A binder for this site had to cover an oily patch between helices while living with the glutamates, lysines and arginines around it. Burying hydrocarbon is generally favorable, but burying a charge without a partner is costly. The target was a DUF6673 family protein from Anaerotignum, possibly just one domain of it, and the binder was an antibody Fv.

Target sequence: MAGIKINTGVIRLEVDCDGVKDEISFNPNDVIFMENIYRLMSELEKKKKAYEETEQKLNANTGIDENGIPVNMKERLSLISDICFYIKGQIDEVFGVGTSKKLFGNANTLEMFEQFFDGITPYIQSARESKLSQYKNSASRNVML

Starting design: VH: QVQLQESGPGLVAPSQSLSITCTVSGFDLFFYGVNWVRQPPGKGLEWLGMILLPILTSYNSALKSRLSISKDNSKSQVFLKMNSLHTDDTARYYCARSQHLAAAYWGQGTTVTVSS VL: DIVLTQSPASLSASVGETVTITCRASGNVNNYLAWYQQKQGKSPQLLVYYASNLADGVPSRFSGSGSGTQYSLKINSLQPDDFGSYYCQHSLGIRTFGGGTKLEIK

The predicted pose of the binder on its target:
Amino acid sequence: MAGIKINTGVIRLEVDCDGVKDEISFNPNDVIFMENIYRLMSELEKKKKAYEETEQKLNANTGIDENGIPVNMKERLSLISDICFYIKGQIDEVFGVGTSKKLFGNANTLEMFEQFFDGITPYIQSARESKLSQYKNSASRNVML
Amino acid sequence: QVQLQESGPGLVAPSQSLSITCTVSGFDLFFYGVNWVRQPPGKGLEWLGMILLPILTSYNSALKSRLSISKDNSKSQVFLKMNSLHTDDTARYYCARSQHLAAAYWGQGTTVTVSS
Amino acid sequence: DIVLTQSPASLSASVGETVTITCRASGNVNNYLAWYQQKQGKSPQLLVYYASNLADGVPSRFSGSGSGTQYSLKINSLQPDDFGSYYCQHSLGIRTFGGGTKLEIK
């Protein structure tokens, strides 16, 4: 029987969160996906200033208790939690609802985001390099259409 | 063809600020983390910090109050700034691109001497 | 912060020998541990990542092992090109390097 095989460029990756295995998929050859990646970076840049201002205010209070723990430790932890919720929301917008749950479970650490972005960057970079090579556009290093 | 190259001032007086630029090519700085590492003469390696995403910048705990790492994706440059220099800050300074959560590609480094 | 203690600080060995360098972490680094080689006057080069994975182009006579707080780099059949300094580094959050091991060939 004759058939048509279509490969749009979907990448499927196994993820292992604390021994719990799952799978994510994304298509870095999809223009909409790449637009969403660039929008994620833009949104992170906007939020960076607000979080830096909050962190600066917390760091200006140098009070510590007799065990060397900052007197505003709860506020510092709340900031980390807020950053985690924000980044998880952005990941779900780009990769699909439920993705951050597969990746991170219920955890809220900054290290886990580094682990995720470090792991996917080669796949995104490879697809971007392939498109740049195909079109040979010297005017911009933005994603080409 | 991944390349990183550090450019710094060479000689700096104590109490002044250090600025070093890492210029990169062969990869998109937008998606990759970059580490800063230094090595005093005859000594071991010391991690200074890294930048990955706009809000995922981290620093060596002992040096955090004096360090700032930033980047300009459009220029393919990462910047290290260190304030309040001491003679102990004399070292070779490296930038290195992350891969596999490790410093996989290194620049040749630039020597900074802090001396009166 | 997690402190990495390398042993030995220096080591002399002959070509063809097998050597082992150890790295002990003050806390569990969950295999987020890398090994680097630095030859005299050169930049460091990544050898091993995630405790046991060889970086591209690294000869199979190098191997990393360990878990938790104890990690090792093993070099089988030493070659003249293997002498230099070796560093471990963890990447669980804030990075730290071990103190280094200088390997000299007799």
């Amino acid at each position: 029987m004759a058939g048509i095989k279509i490969n749009t460029g979907v990448i499927r990756l196994e993820v292992d969160c604390d021994g719990v295995k799952d799978e994510i998929s994304f298509n870095p050859n999809d223009v909409i996906f790449m637009e969403n990646i660039y929008r994620l970076m833009s949104e992170l840049e906007k939020k960076k200033k607000a979080y830096e201002e909050t962190e600066q205010k917390l760091n200006a209070n140098t009070g510590i208790d007799e065990n060397g723990i900052p007197v505003n430790m709860k506020e510092r932890l709340s900031l980390i939690s807020d950053i985690c919720f924000y980044i998880k929301g952005q990941i779900d917008e780009v990769f699909g609802v439920g993705t951050s749950k597969k990746l991170f479970g219920n955890a809220n650490t900054l290290e886990m985001f580094e682990q995720f972005f470090d792991g996917i960057t080669p796949y995104i970079q490879s697809a971007r390099e392939s498109k740049l090579s195909q079109y040979k556009n010297s005017a911009s290093r933005n994603v080409m259409l | 063809q991944v390349q990183l190259q550090e450019s710094g001032p060479g000689l700096v007086a104590p109490s002044q600020s250090l600025s070093i630029t890492c210029t990169v090519s062969g990869f998109d700085l937008f998606f990759y983390g970059v580490n800063w590492v230094r090595q005093p003469p005859g000594k071991g390696l010391e991690w200074l910090g890294m930048i990955l995403l706009p809000i995922l910048t981290s620093y060596n705990s002992a040096l955090k109050s004096r360090l700032s790492i930033s980047k300009d994706n459009s220029k393919s440059q990462v910047f290290l700034k260190m304030n309040s220099l001491h003679t102990d800050d004399t070292a070779r300074y490296y930038c290195a691109r992350s891969q596999h959560l490790a410093a996989a590609y290194w620049g040749q480094g630039t020597t900074v001497t802090v001396s009166s | 912060d997690i402190v990495l203690t390398q042993s030995p600080a220096s080591l002399s060995a002959s070509v063809g020998e097998t050597v082992t360098i150890t790295c002990r972490a003050s806390g569990n680094v969950n295999n987020y541990l890398a090994w680097y080689q630095q030859k005299q006057g050169k930049s460091p080069q990544l050898l091993v990542y995630y405790a046991s994975n060889l970086a591209d182009g690294v000869p199979s006579r190098f191997s990393g092992s360990g878990s938790g707080t104890q990690y090792s780099l093993k070099i089988n059949s030493l070659q003249p090109d293997d002498f230099g300094s070796y560093y471990c580094q963890h990447s669980l959050g804030i990075r730290t390097f071990g103190g280094g091991t200088k390997l000299e060939i007799k």

All structures here were computed, and every verdict on binding came from a prediction of interface quality rather than an experiment. Numbering is sequential along each chain. Antibody residues are marked heavy or light, and unmarked ones belong to the target.

## Step 1: heavy 28 and 55

With glutamine in place of heavy Asp28 and lysine in place of heavy Ile55, predicted affinity decreased sharply from that of the starting design, the current lead. The aspartate had formed a salt bridge with Arg128, and the isoleucine had rested against Lys48, Tyr51 and Ile87. The variant could not be placed reliably, but a positive charge beside Lys48 and nonpolar surface was a plausible liability.

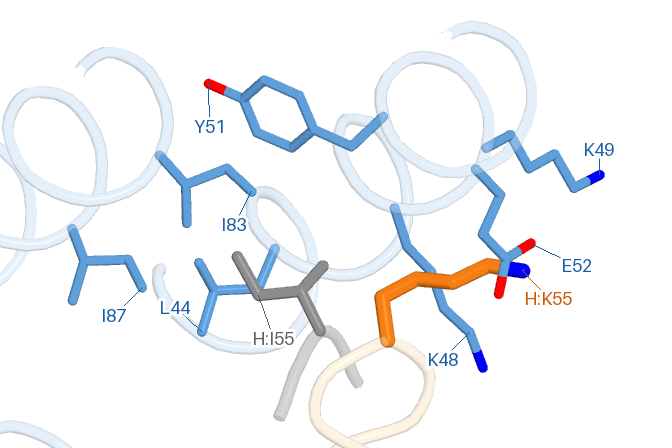
Lysine in place of heavy Ile55, overlaid on the earlier pose near Lys48, Tyr51 and Ile87, with the old side chain gray, the new one orange and target residues blue. Throughout, dashed lines are the polar contacts of just the one model drawn; some don't hold up in repeat predictions, and the text doesn't count them.

## Step 2: heavy 28 and 54

Glutamine in place of heavy Asp28, now with lysine in place of heavy Pro54, came out far behind in the prediction. Again no trustworthy pose emerged. The proline had touched Glu45 and Lys48, so lysine may have met repulsion as well as attraction, though the shared glutamine swap could also have been responsible.

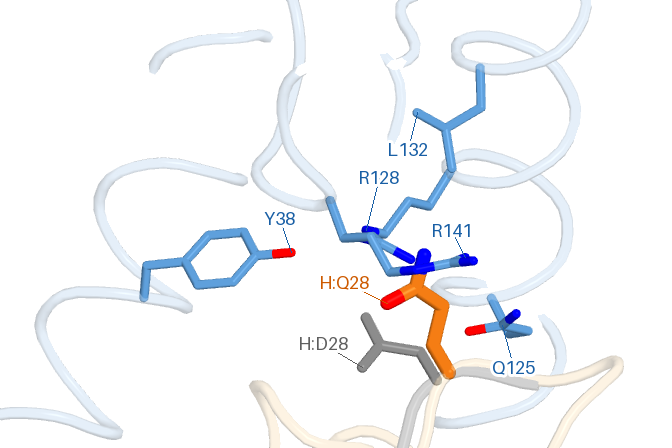
Glutamine in place of heavy Asp28, overlaid on the earlier pose near Gln125 and Arg128.

## Step 3: heavy 28 and 55

Prolines in place of heavy Asp28 and heavy Ile55 made the modelled interaction much weaker. The binding geometry was left uncertain. Proline restricts the backbone and offers less reach than isoleucine, so it may have distorted either loop or left Tyr51 and Ile87 uncovered.

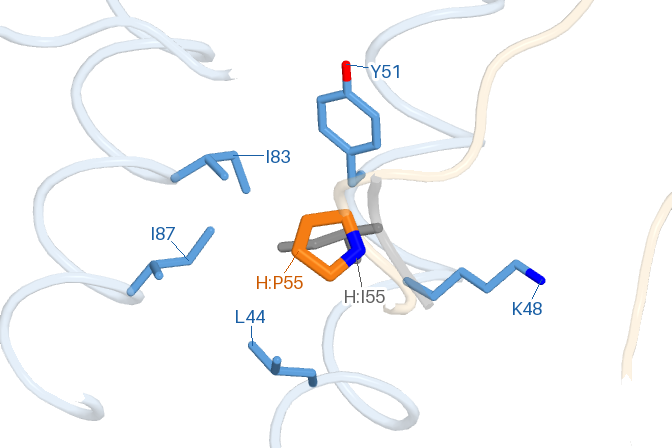
Proline in place of heavy Ile55, near Lys48, Tyr51 and Ile87.

## Step 4: heavy 32 and 98

Threonine in place of heavy Tyr32 and glutamate in place of heavy Ser98 were expected to reduce affinity greatly. The tyrosine had lain against Thr121 and Gln125, while the serine had just grazed Asp118. Without a dependable pose, the lost ring and an acid introduced near Asp118 both remained suspects.

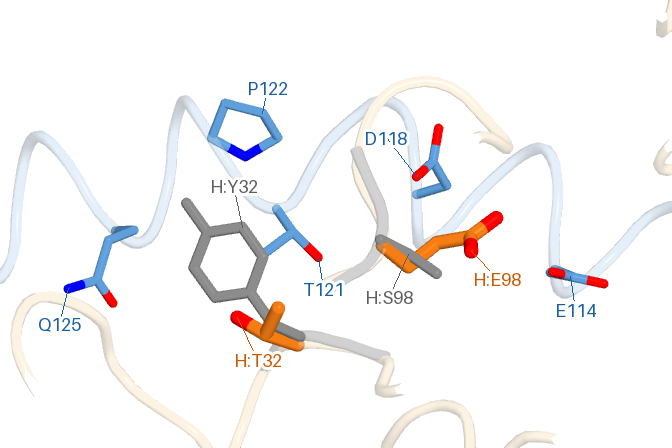
Threonine in place of heavy Tyr32 and glutamate in place of heavy Ser98, overlaid on the earlier pose near Asp118, Thr121 and Gln125.

## Step 5: heavy 32 and 53

The design with histidine in place of heavy Tyr32 and tryptophan in place of heavy Leu53 was expected to be a weaker binder. Histidine kept Thr121 but lost Gln125. Tryptophan retained the leucine's contacts with Met41, Leu44 and Phe117 and added Leu40. That extra reach did not rescue the pair, perhaps because the bulky ring fitted awkwardly.

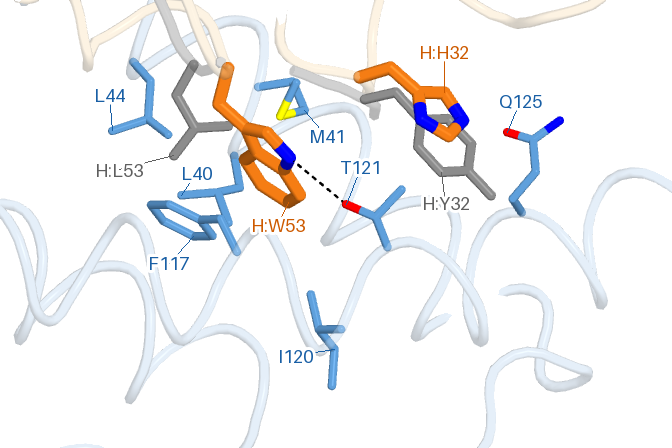
Tryptophan in place of heavy Leu53 and histidine in place of heavy Tyr32, near Leu40, Met41, Leu44, Phe117 and Thr121.

## Step 6: heavy 54 and light 93

Valine in place of heavy Pro54 and serine in place of light Gly93 increased predicted affinity, and this became the current lead. Valine kept Glu45 and Lys48 and also reached Leu44, as did heavy Phe30, which left Tyr38. Heavy Lys71 and heavy Asn73 gained hydrogen bonds to Lys48 and Glu45, respectively, while heavy Lys64 lost its salt bridge to Glu55. The serine only brushed Glu111 and Glu114, so better coverage of Leu44 seemed the likelier cause, though neither swap was tried alone.

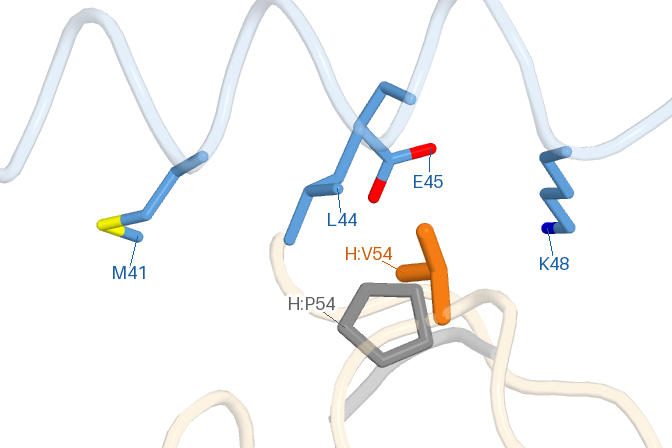
Valine in place of heavy Pro54, near Leu44, Glu45 and Lys48.

## Step 7: heavy 100 and light 32

Arginine in place of heavy His100 and leucine in place of light Tyr32 left predicted affinity essentially unchanged, so the current lead stayed. Arginine preserved a backbone hydrogen bond to Asp118, whereas leucine gave up the tyrosine's bond to Gln115. New heavy-chain packing on Ile87, Leu110 and Phe113 may have offset this and the loss of backbone bonds from heavy Phe31 to Thr121 and heavy Leu101 to Asp118.

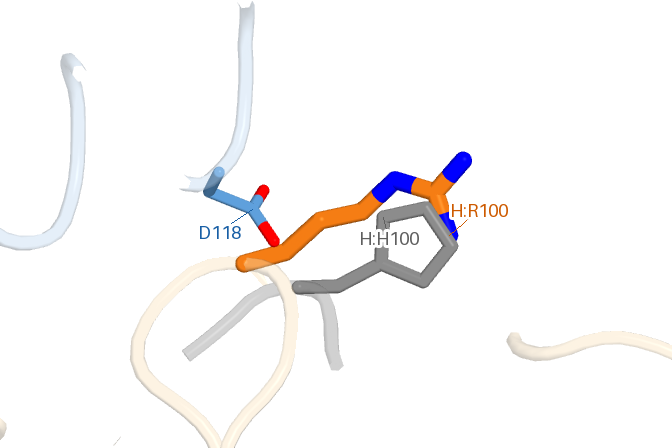
Arginine in place of heavy His100, near Asp118.

## Step 8: heavy 55 and 99

The modelled interaction got far weaker with tyrosines in place of heavy Ile55 and heavy Gln99. The isoleucine had been nestled among Leu44, Lys47, Lys48, Tyr51, Tyr86 and Ile87, while the glutamine scarcely met Asp118. Crowding of that pocket was a reasonable guess, but there was no reliable pose to check.

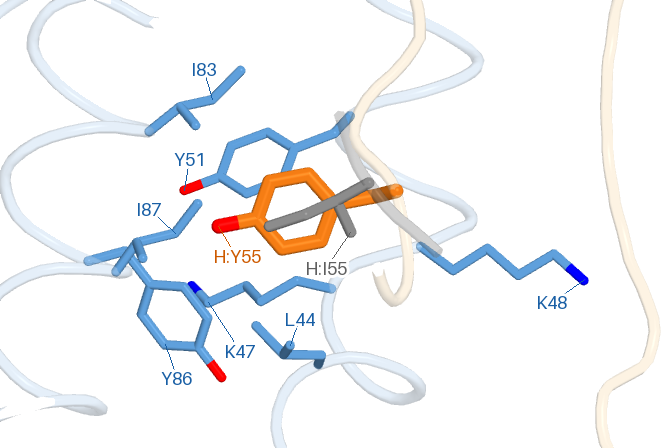
Tyrosine in place of heavy Ile55, overlaid on the earlier pose near Leu44, Tyr51, Tyr86 and Ile87.

## Step 9: light 32 and 92

Valine in place of light Tyr32 and methionine in place of light Leu92 came out about level in the prediction and were not kept. The hydrogen bond to Gln115 disappeared, and methionine only skimmed Glu111 where leucine had leaned on Glu111 and Gln115. The heavy chain shifted its contacts as in step 7, suggesting that these light-chain contacts were expendable.

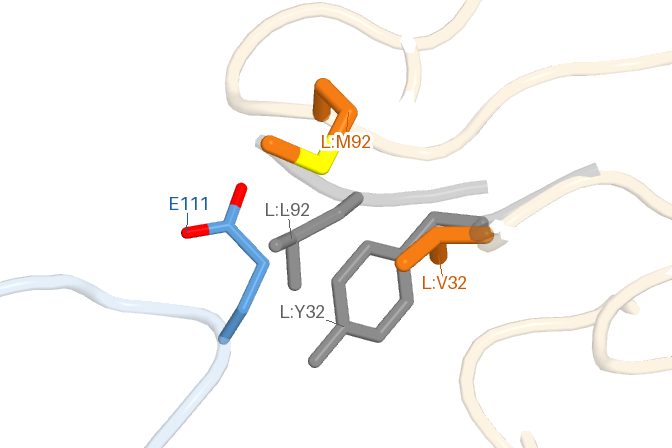
Methionine in place of light Leu92 and valine in place of light Tyr32, near Glu111, with the old binder overlaid on the new pose.

## Step 10: heavy 52 and 101

Predicted affinity decreased steeply with isoleucine in place of heavy Leu52 and aspartate in place of heavy Leu101. Heavy Leu52 had touched Glu114 and Phe117, and heavy Leu101 had covered Glu114, Gln115 and Asp118. No credible pose resulted. Putting a carboxylate between two target acids probably hurt, though the altered branching at heavy 52 may have contributed.

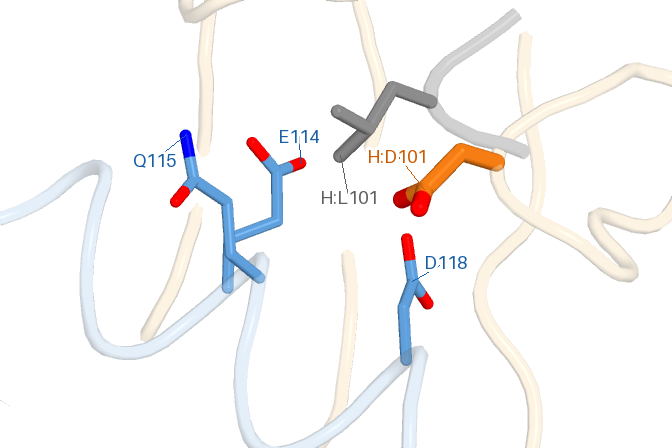
Aspartate in place of heavy Leu101, near Glu114, Gln115 and Asp118.

## Step 11: heavy 28, 29 and 100, light 94

Glycine in place of heavy Asp28, histidine in place of heavy Leu29, arginine in place of heavy His100 and glycine in place of light Ile94 together were expected to enhance affinity. All four entered the current lead.

The Arg128 salt bridge and a backbone bond to Gln125 vanished with the aspartate, so neither was essential. Arginine kept the backbone bond to Asp118, and heavy 29 and light 94 had no lasting target contact before or after. Heavy Met50 and heavy Leu52 gained Leu110, and heavy Tyr32 gained Asp118, while the two backbone bonds lost in step 7 went again. The glycines may have let the loops settle differently, but no single swap could be credited.

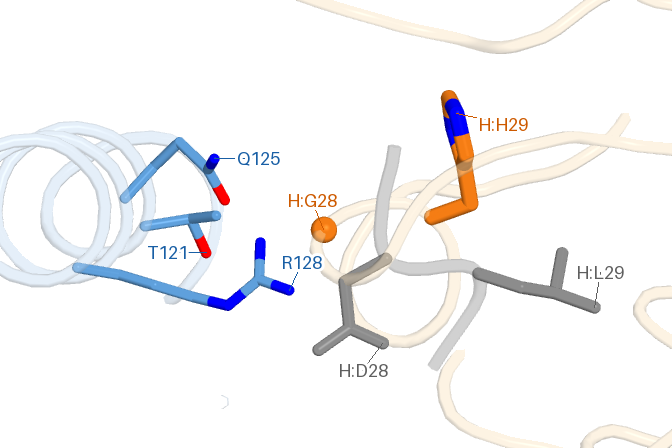
Glycine in place of heavy Asp28 and histidine in place of heavy Leu29, near Thr121, Gln125 and Arg128.

## Step 12: heavy 34 and light 32

With isoleucine in place of heavy Val34 and methionine in place of light Tyr32, the modelled interaction got stronger, and both were carried forward. Neither new residue held a target contact, and the tyrosine had by then only grazed Gln115, so the effect was presumably indirect. Heavy Tyr59 gained a hydrogen bond to Glu55 and light Gly94 a backbone bond to Glu111, while heavy Asn73 released Glu45.

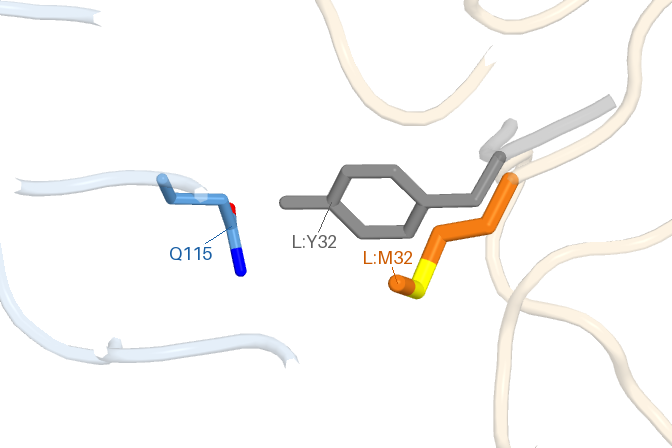
Methionine in place of light Tyr32, near Gln115.

## Step 13: heavy 55 and 101

Valine in place of heavy Ile55 and aspartate in place of heavy Leu101 came out behind the current lead in the prediction. Valine retained most of the pocket contacts, losing Tyr51 and picking up Lys47. Aspartate hydrogen-bonded to Gln115 but sat close to Glu114, supporting the repulsion suspected in step 10. Light Gly94 also lost its bond to Glu111.

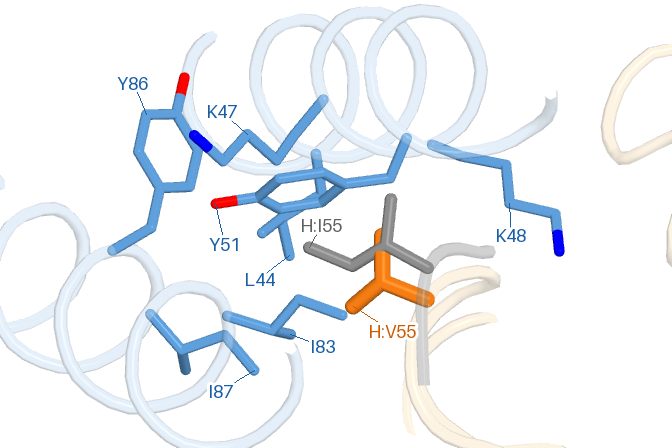
Valine in place of heavy Ile55, near Leu44, Lys47, Tyr51, Ile83 and Ile87.

## Step 14: heavy 53, 56 and 57, light 92

Isoleucine in place of heavy Leu53, threonine in place of heavy Leu56, leucine in place of heavy Thr57 and phenylalanine in place of light Leu92 gave what was expected to be a much weaker binder. The two heavy-chain leucines had together covered Leu44, Ile83, Ile87, Leu110, Phe113 and Phe117, and heavy Thr57 had hydrogen-bonded to Glu55. The pose became uncertain, plausibly because both core packing and a polar anchor were disturbed.

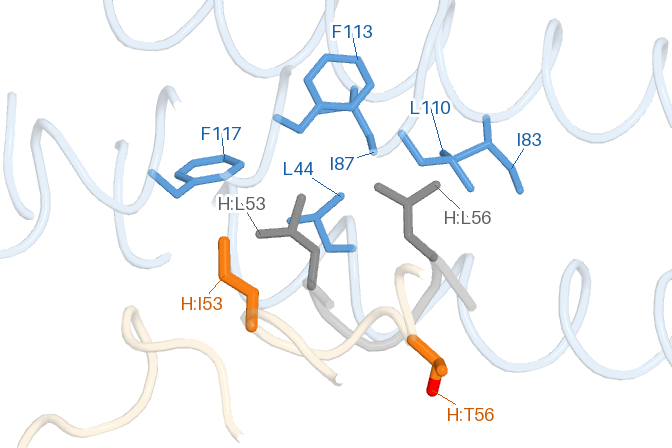
Isoleucine in place of heavy Leu53 and threonine in place of heavy Leu56, near Leu44, Ile87, Phe113 and Phe117.

## Step 15: heavy 56 and 101

Phenylalanine in place of heavy Leu56 and serine in place of heavy Leu101 decreased predicted affinity substantially. The ring met the same partners as before, Ile83, Ile87, Leu110 and Phe113, but heavy Met50 lost Leu110 and heavy Leu52 lost Phe113, possibly through crowding. Serine barely reached Gln115 and Asp118, where leucine had covered Glu111, Glu114 and Gln115. Lost packing, and not only charge, may therefore have mattered at heavy 101.

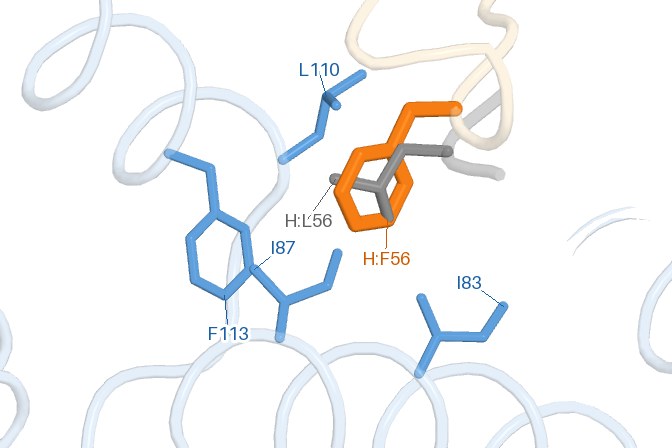
Phenylalanine in place of heavy Leu56, near Ile83, Ile87, Leu110 and Phe113.

## The design and its site

The best design came from step 12 and combined the swaps of steps 6, 11 and 12. It had a confidently modelled interface and came out far ahead of the start in the prediction.

Final design: VH: QVQLQESGPGLVAPSQSLSITCTVSGFGHFFYGINWVRQPPGKGLEWLGMILLVILTSYNSALKSRLSISKDNSKSQVFLKMNSLHTDDTARYYCARSQRLAAAYWGQGTTVTVSS VL: DIVLTQSPASLSASVGETVTITCRASGNVNNMLAWYQQKQGKSPQLLVYYASNLADGVPSRFSGSGSGTQYSLKINSLQPDDFGSYYCQHSLSGRTFGGGTKLEIK

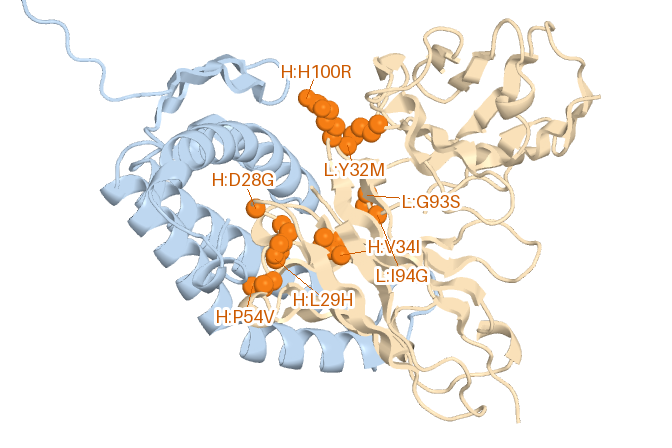
The final complex, with the target pale blue, the binder pale orange and side chains that differ from the start as orange spheres.

The predictions favored medium-sized aliphatic side chains at heavy 52 to 56, covering Leu44, Ile83, Ile87, Leu110, Phe113 and Phe117. Beside them, aromatics at heavy 27, 30, 31 and 32 spanned the surface from Ile37 and Met41 to Thr121 and Arg128. Leucine was preferred at heavy 101, even among acids. Polar partners lined the rim: heavy Thr57 and heavy Tyr59 for Glu55, heavy Ser98 and light Arg95 for Glu114, and backbone bonds from heavy Arg100 to Asp118 and light Gly94 to Glu111. Heavy Asp28 and light Tyr32 were dispensable.

Since swaps always came in groups, the warnings were inferences. The predictions argued against lysine or larger rings in the heavy 52 to 56 stretch, against replacing heavy Ile55 or shrinking heavy Tyr32, and against acids facing Glu114 and Asp118.